Substitutions in a minibinder against an SseB N-terminal domain-containing protein

Target, from an unclassified Desulfuromonas: MTPLDQALKSLHDDPESLENRHHFYSLFLQSNFFVPIFDQESGGVSSATGPKADPEKALPLIMEADGSNFMMLFDEEERVTAWAEEEVQCLTMPGYVAIAMATEGLHLAMNVGTDHAKQFVPEEINWLKQVVEKSAEAGAE

Starting binder, 72 residues: KTLIEKVLEEEIKKMANSKKFSELFGIYIEDLGPSGKKKKISKESQEKLKKHLSEENKKYIKRLYEIFKKNQ

This is the structural model for those sequences.
């Protein structure tokens, strides 16, 4: 049970709570995530035993399910390994960077394979983009 | 409070009582990924992401790091 798992559980238990909404999304945006790396040569995940990815050029893995496209995020490395069923190379990034990277129409899939999985839909991501942009503007002054 | 926490508080208040906001909670994704039944890489979205991560987007991301680390 990670802090993010606890925040998501509290939000699920009382979704009308403004405190629970604030706690979950603030923790999400400021937490670091492991993000599987796409291997252009194999067309799959970047295996831990494969050529070492260059973090400057590496791309997050995007999965397709039921007509939707997802960037995969995990708050623990062991959750990546459990999901992938092998050790894979990952980027690490805060939630606000994952939001900044997301292309139009992309979903996020967080902690898939656990009891604490959450999908972020495009409208939710667009709202979070606005939060990030406004926060950056406030900090630039 | 961080810059993100302050702005998020205001944005949450603006969306209070939104029917759409309530619908965004509780979504579970059990069939996503290599361990699921429908493991597919999205080649078109991979290429779209590659184009999006231009020098401009990379500069924006670097600026986010500078601002949010400075104001921690």
């Amino acid at each position: 049970m990670t802090p993010l798992d606890q925040a998501l559980k509290s939000l699920h238990d009382d979704p009308e709570s403004l405190e629970n909404r604030h706690h979950f999304y603030s923790l999400f945006l400021q937490s670091n995530f492991f993000v599987p790396i796409f291997d252009q040569e194999s067309g799959g995940v970047s295996s831990a035993t494969g050529p070492k990815a260059d973090p400057e050029k590496a791309l997050p893995l995007i999965m397709e399910a039921d007509g939707s496209n997802f960037m995969m995020l995990f708050d623990e490395e062991e959750r990546v390994t459990a999901w992938a069923e092998e050790e894979v190379q990952c980027l690490t990034m805060p939630g606000y960077v994952a939001i900044a990277m997301a292309t139009e129409g992309l979903h996020l899939a967080m902690n898939v394979g656990t009891d604490h999985a959450k999908q972020f839909v495009p409208e939710e991501i667009n709202w979070l983009k606005q939060v990030v942009e406004k926060s950056a503007e406030a900090g630039a002054e | 409070k961080t810059l993100i926490e302050k702005v998020l508080e205001e944005e949450i208040k603006k969306m209070a009582n939104s029917k759409k906001f309530s619908e965004l909670f509780g979504i579970y994704i059990e069939d996503l990924g290599p361990s699921g039944k429908k493991k597919k890489i999205s080649k078109e979205s991979q290429e779209k992401l590659k184009k999006h991560l231009s020098e401009e987007n990379k500069k924006y991301i670097k600026r986010l790091y500078e601002i949010f680390k400075k104001n921690q």

In the starting complex, binder helices 1 and 4 lay against a largely hydrophobic surface that included target Y25, L29, Y96, W127 and V131. Helix 2 sat near target R21 and E124. A long loop crossed target F70 and led into helix 3 beside the target strand at M63 and E64.

All structures and binding outcomes here were computed by a model, and none was measured. Each design was built on, and compared with, the best one so far, called the template.

1. L8Y with I41L ranked far worse, and the starting binder remained the template. Binder L8, in helix 1, had nestled among target H22, Y25, S26, W127 and V131, while loop residue I41 had touched target F38, G44, L61 and M63. The new design could not be placed reliably on the target. Tyrosine may have been too bulky for the space at position 8, but the two effects could not be separated.

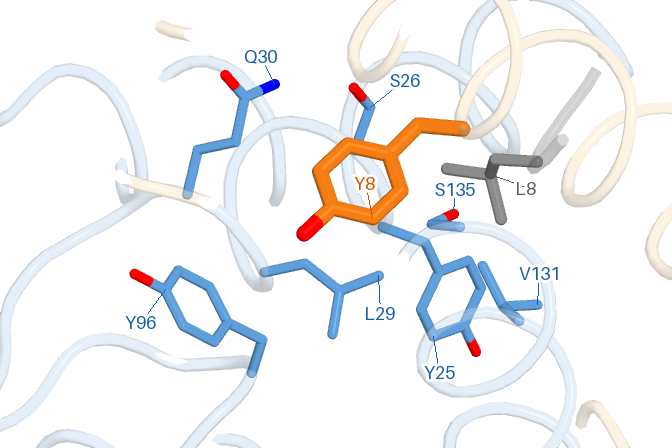
L8Y near target Y25, S26, L29 and V131, with the old side chain gray, the new one orange and target residues blue. Each close-up shows one of several predicted models, with close polar atoms joined by dashes; the text follows the consensus of the predictions, so the two can differ.

2. I4L with F68W underperformed by a wide margin in silico and was discarded. In helix 1, leucine at position 4 kept target L29 but exchanged Q30 and Y96 for S135. In helix 4, F68 had rested against target Y96, V132, S135 and A136, whereas tryptophan touched only P94 and Y96. The larger ring apparently did not fit the same recess, although either substitution could have contributed.

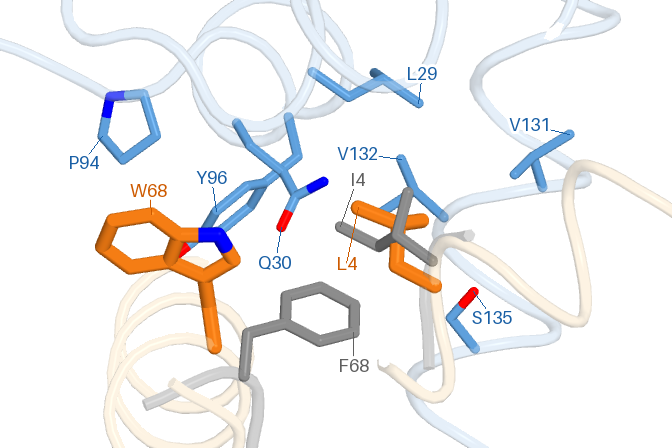
I4L and F68W, with target L29, Q30, P94, Y96, V132 and S135.

3. E30P with F68L was expected to enhance affinity and became the template. Binder E30, in the long loop, had made no lasting contact, whereas proline settled against target A65 and F70. Its nonpolar ring suited that patch and may also have stiffened the loop. Leucine at position 68 retained target Y96, S135 and A136 but did not reach V132. The new contacts suggested proline as the likelier source of the gain.

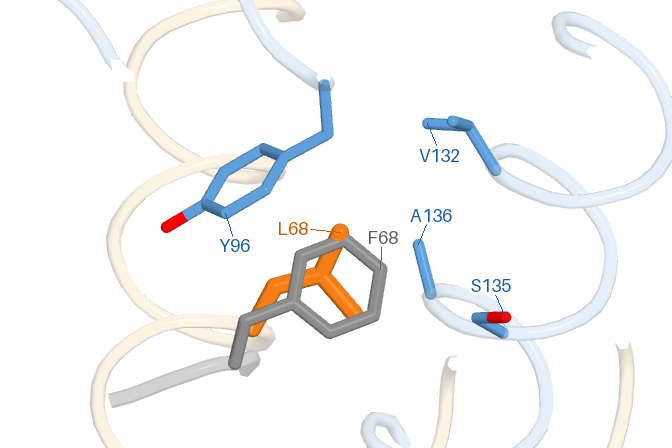
F68L among target Y96, V132, S135 and A136.

4. K40Y ranked better and was carried forward. This loop position kept its backbone hydrogen bond to target E64, but gave up the lysine's salt bridge with that residue as the tyrosine came to lie against target M63. Nearby, binder S35 gained contacts with target V45 and W83. An aromatic ring beside methionine was plausibly worth more than the charge pair, since surface salt bridges compete with water.

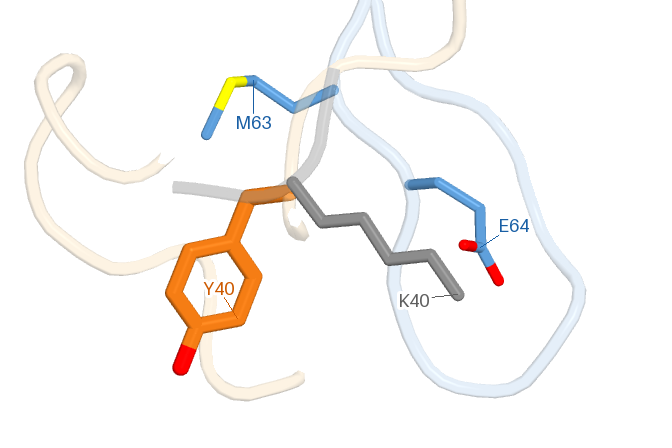
K40Y beside target M63 and E64.

5. L24W with F25L, both in helix 2, outperformed the template in silico and replaced it. Binder L24 had touched only target E124, while the broad tryptophan ring also reached V121, E123 and W127. Position 25 kept target L11 and traded P15 and Y25 for H12 and K118. The backbone at binder M15 and S18 also gained hydrogen bonds to target R21. Wider coverage by tryptophan was a reasonable explanation, but neither substitution was tested alone.

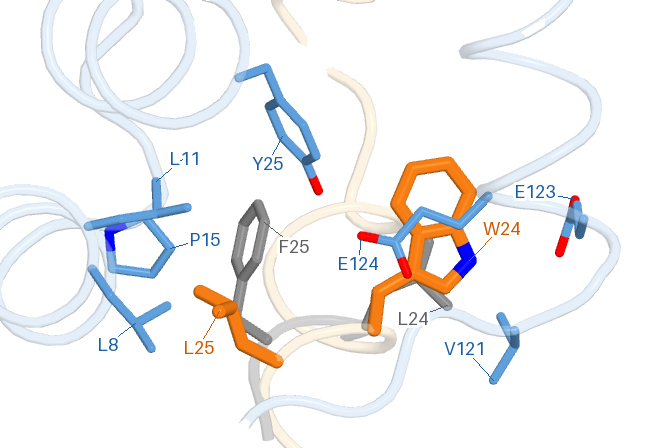
L24W and F25L, with target L11, P15, Y25, V121, E123 and E124.

6. I27V ranked about level with the template and was not kept. The shorter side chain, in the loop after helix 2, still touched target V121 and added Q119. Both residues are branched and nonpolar, and isoleucine's extra carbon appeared to contribute little here.

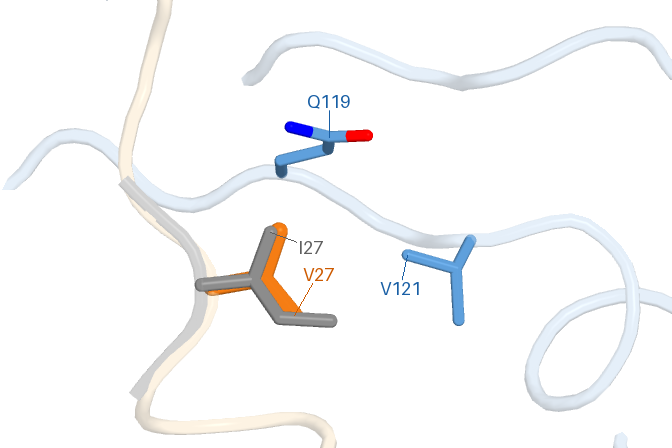
I27V next to target Q119 and V121.

7. With L32I, predicted affinity was essentially unchanged, and the template stood. This loop residue held on to target F70 and M72 and to its backbone hydrogen bond with target W83, while exchanging A65 and V112 for M63. The hydrophobic patch seemed to accept either isomer.

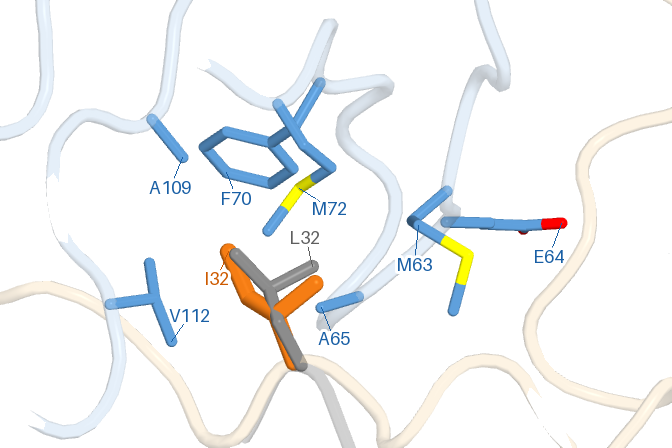
L32I among target M63, A65, F70, M72 and V112.

8. Y65I with L68F performed on a par with the template in silico and was set aside. In helix 4, Y65 had spanned target P94, Y96 and V97, of which isoleucine kept only V97. Phenylalanine at position 68 regained target V132. Either both changes mattered little or a loss at one offset a gain at the other.

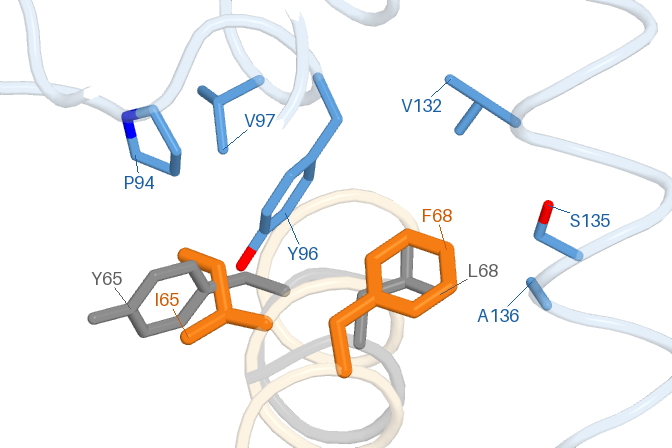
Y65I and L68F, with target P94, Y96, V97, V132, S135 and A136.

9. L68F with N71H was expected to bind about as well as the template, which was retained. Phenylalanine again reached target V132. Near the binder's C terminus, histidine touched target G139, where asparagine had had no steady partner. Contact with a glycine at the edge of the site probably buried too little surface to matter.

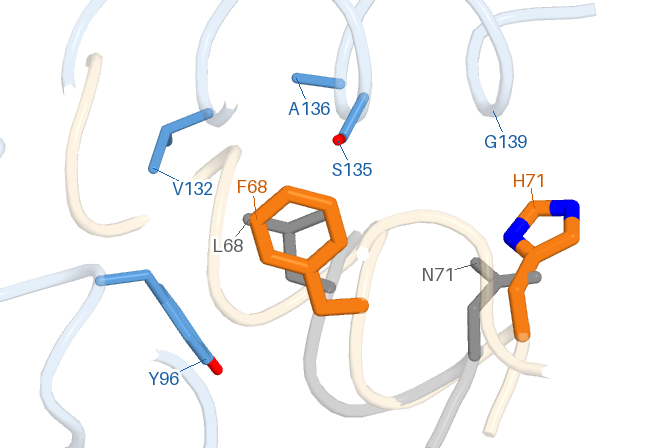
L68F and N71H, with target Y96, V132, S135, A136 and G139.

10. L68F alone left the ranking much the same, so leucine stayed. The ring added target V132 to the contacts with Y96, S135 and A136, while neighbouring binder L64 lost target A136. With the two side chains roughly interchangeable, E30P probably accounted for the gain in design 3. By the same reasoning, Y65I and N71H had probably mattered little.

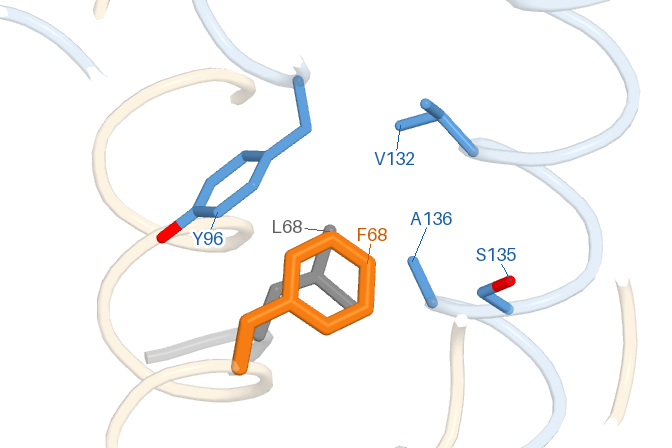
L68F on its own, beside target Y96, V132, S135 and A136.

11. L25M made no appreciable difference to predicted affinity and was not adopted. The longer, flexible methionine kept target L11, H12 and K118 and extended to target L8. Meanwhile binder W24 lost target V121, so the extra reach may have been offset by a small shift of its neighbour.

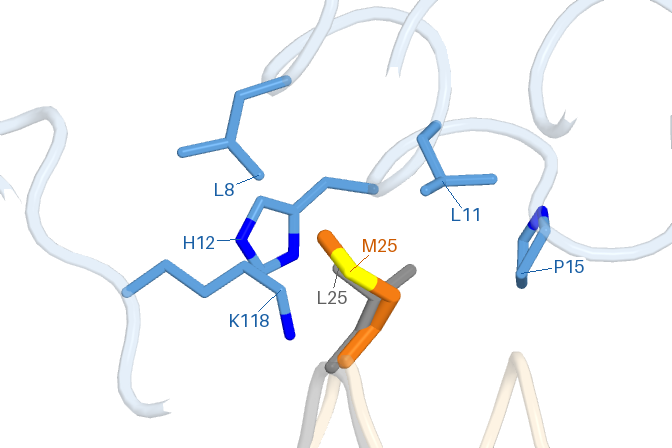
L25M near target L8, L11, H12, P15 and K118.

12. I12P was expected to be a weaker binder and was rejected. Binder I12 had fitted among target L18, R21, H22 and W127, and proline retained only H22. Proline also lacks the amide hydrogen needed for helical hydrogen bonding. It may therefore have distorted helix 1, consistent with binder L8 losing target H22 and binder E11 losing target V131.

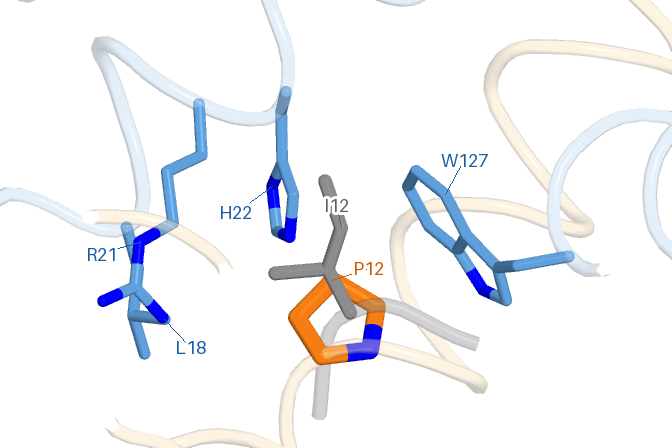
I12P, with target L18, R21, H22 and W127.

13. K38R with L68W ranked far worse, leaving the template in place. In the loop, arginine preserved the hydrogen bond to the backbone of target S42 and lost only a contact with G43. Tryptophan at position 68 kept target Y96 but left S135 and A136 for Q30. As in design 2, it had moved away from the residues that leucine and phenylalanine both touched. Excess bulk was thus the likely cause, although tryptophan was never tested alone.

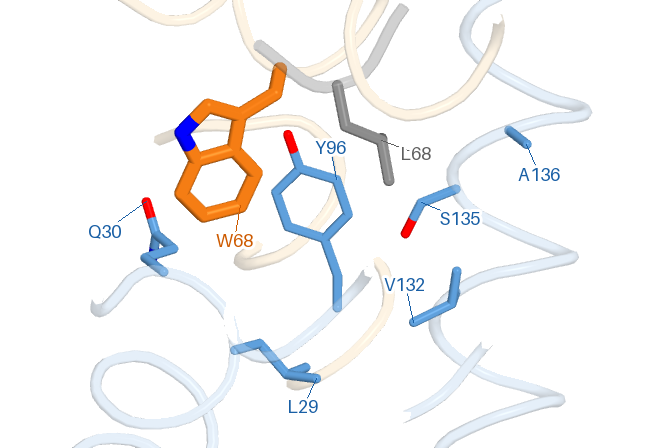
L68W near target Q30, Y96, V132, S135 and A136.

14. E11L with I27V matched the template in silico and was not taken forward. In helix 1, leucine gave up the salt bridge to target K134, kept W127 and V131, and added Q130. Valine at position 27 behaved as in design 6. The added nonpolar contact may have balanced the lost charge pair, or that pair may have contributed little.

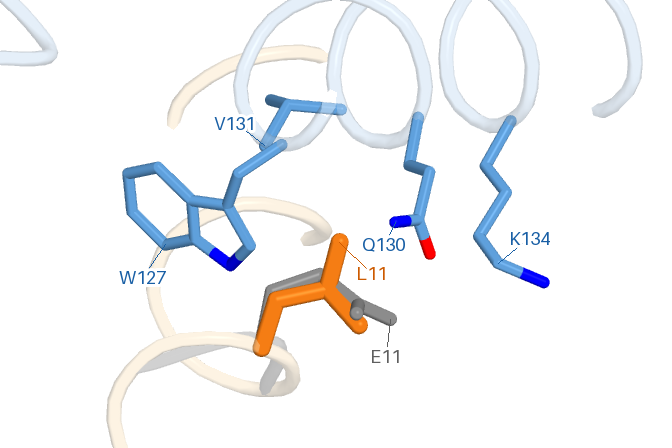
E11L beside target W127, Q130, V131 and K134.

15. L25D with Y28R ranked about the same, and the template was unchanged. Aspartate abandoned target L11, H12 and K118 for a salt bridge with target R21, whose hydrogen bonds to the backbone of binder M15, A16 and S18 disappeared. In the loop, arginine at position 28 kept the backbone hydrogen bond to target Q119 but lost tyrosine's bond to D66. The salt bridge may have compensated for these losses, and position 25 evidently did not have to be hydrophobic.

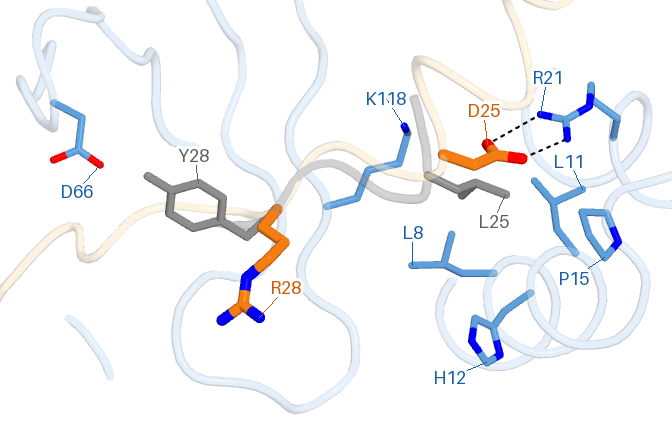
L25D and Y28R, with target L11, H12, R21, D66 and K118.

16. L8I with L25Y was expected to reduce affinity and was dropped. Isoleucine at position 8 lost target W127 and gained L29. Tyrosine at position 25 formed a hydrogen bond to target H12 but lost K118. The three backbone bonds to target R21 vanished again, though design 15 had lost them without penalty. Since position 25 had tolerated varied side chains, the altered fit at position 8 was a plausible but unproven cause.

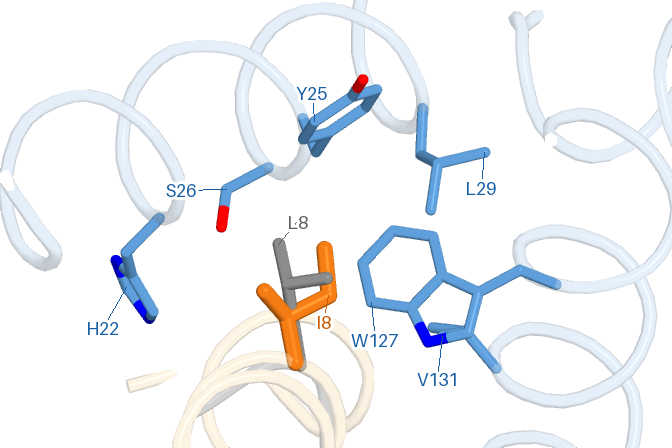
L8I among target H22, Y25, S26, L29, W127 and V131.

Design 5 was the best overall and ranked far better than the starting binder, with a confidently modelled interface. It carried L24W, F25L, E30P, K40Y and F68L.

Final binder: KTLIEKVLEEEIKKMANSKKFSEWLGIYIPDLGPSGKKKYISKESQEKLKKHLSEENKKYIKRLYEILKKNQ

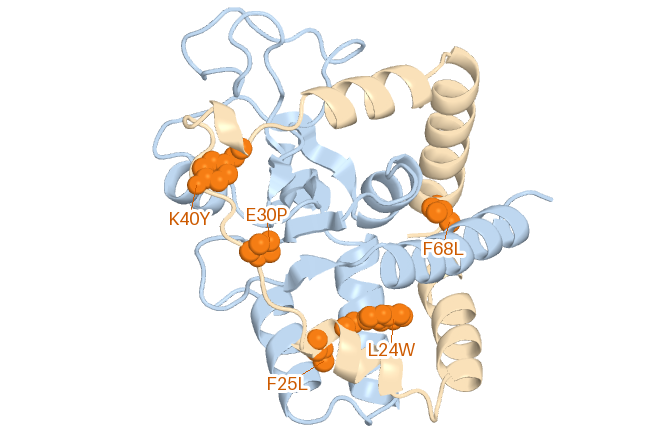
The final complex, with the target pale blue, the binder pale orange and side chains that differ from the start shown as orange spheres.

For this target, the predictions favored an intact helix 1 with closely fitting aliphatic side chains: binder I4 against target L29 and Y96, and binder L8 and I12 around target H22 and W127. In helix 4, position 68 suited leucine or phenylalanine beside target Y96, S135 and A136. The gains came with rings laid on nonpolar surface, namely binder P30 on target A65 and F70, binder Y40 on target M63 and, less certainly, binder W24 across target V121 and W127. Backbone hydrogen bonds from binder positions 40 and 42 to target E64 and I62 were present at both start and finish.

Positions 27 and 32 accepted similar aliphatic residues, and positions 11, 25, 28, 65 and 71 allowed wider changes, mostly tested in pairs. The predictions argued against proline at position 12 and tryptophan at position 68. Replacing binder L8 with tyrosine or isoleucine also appeared unfavorable, although each was tested only alongside a second substitution.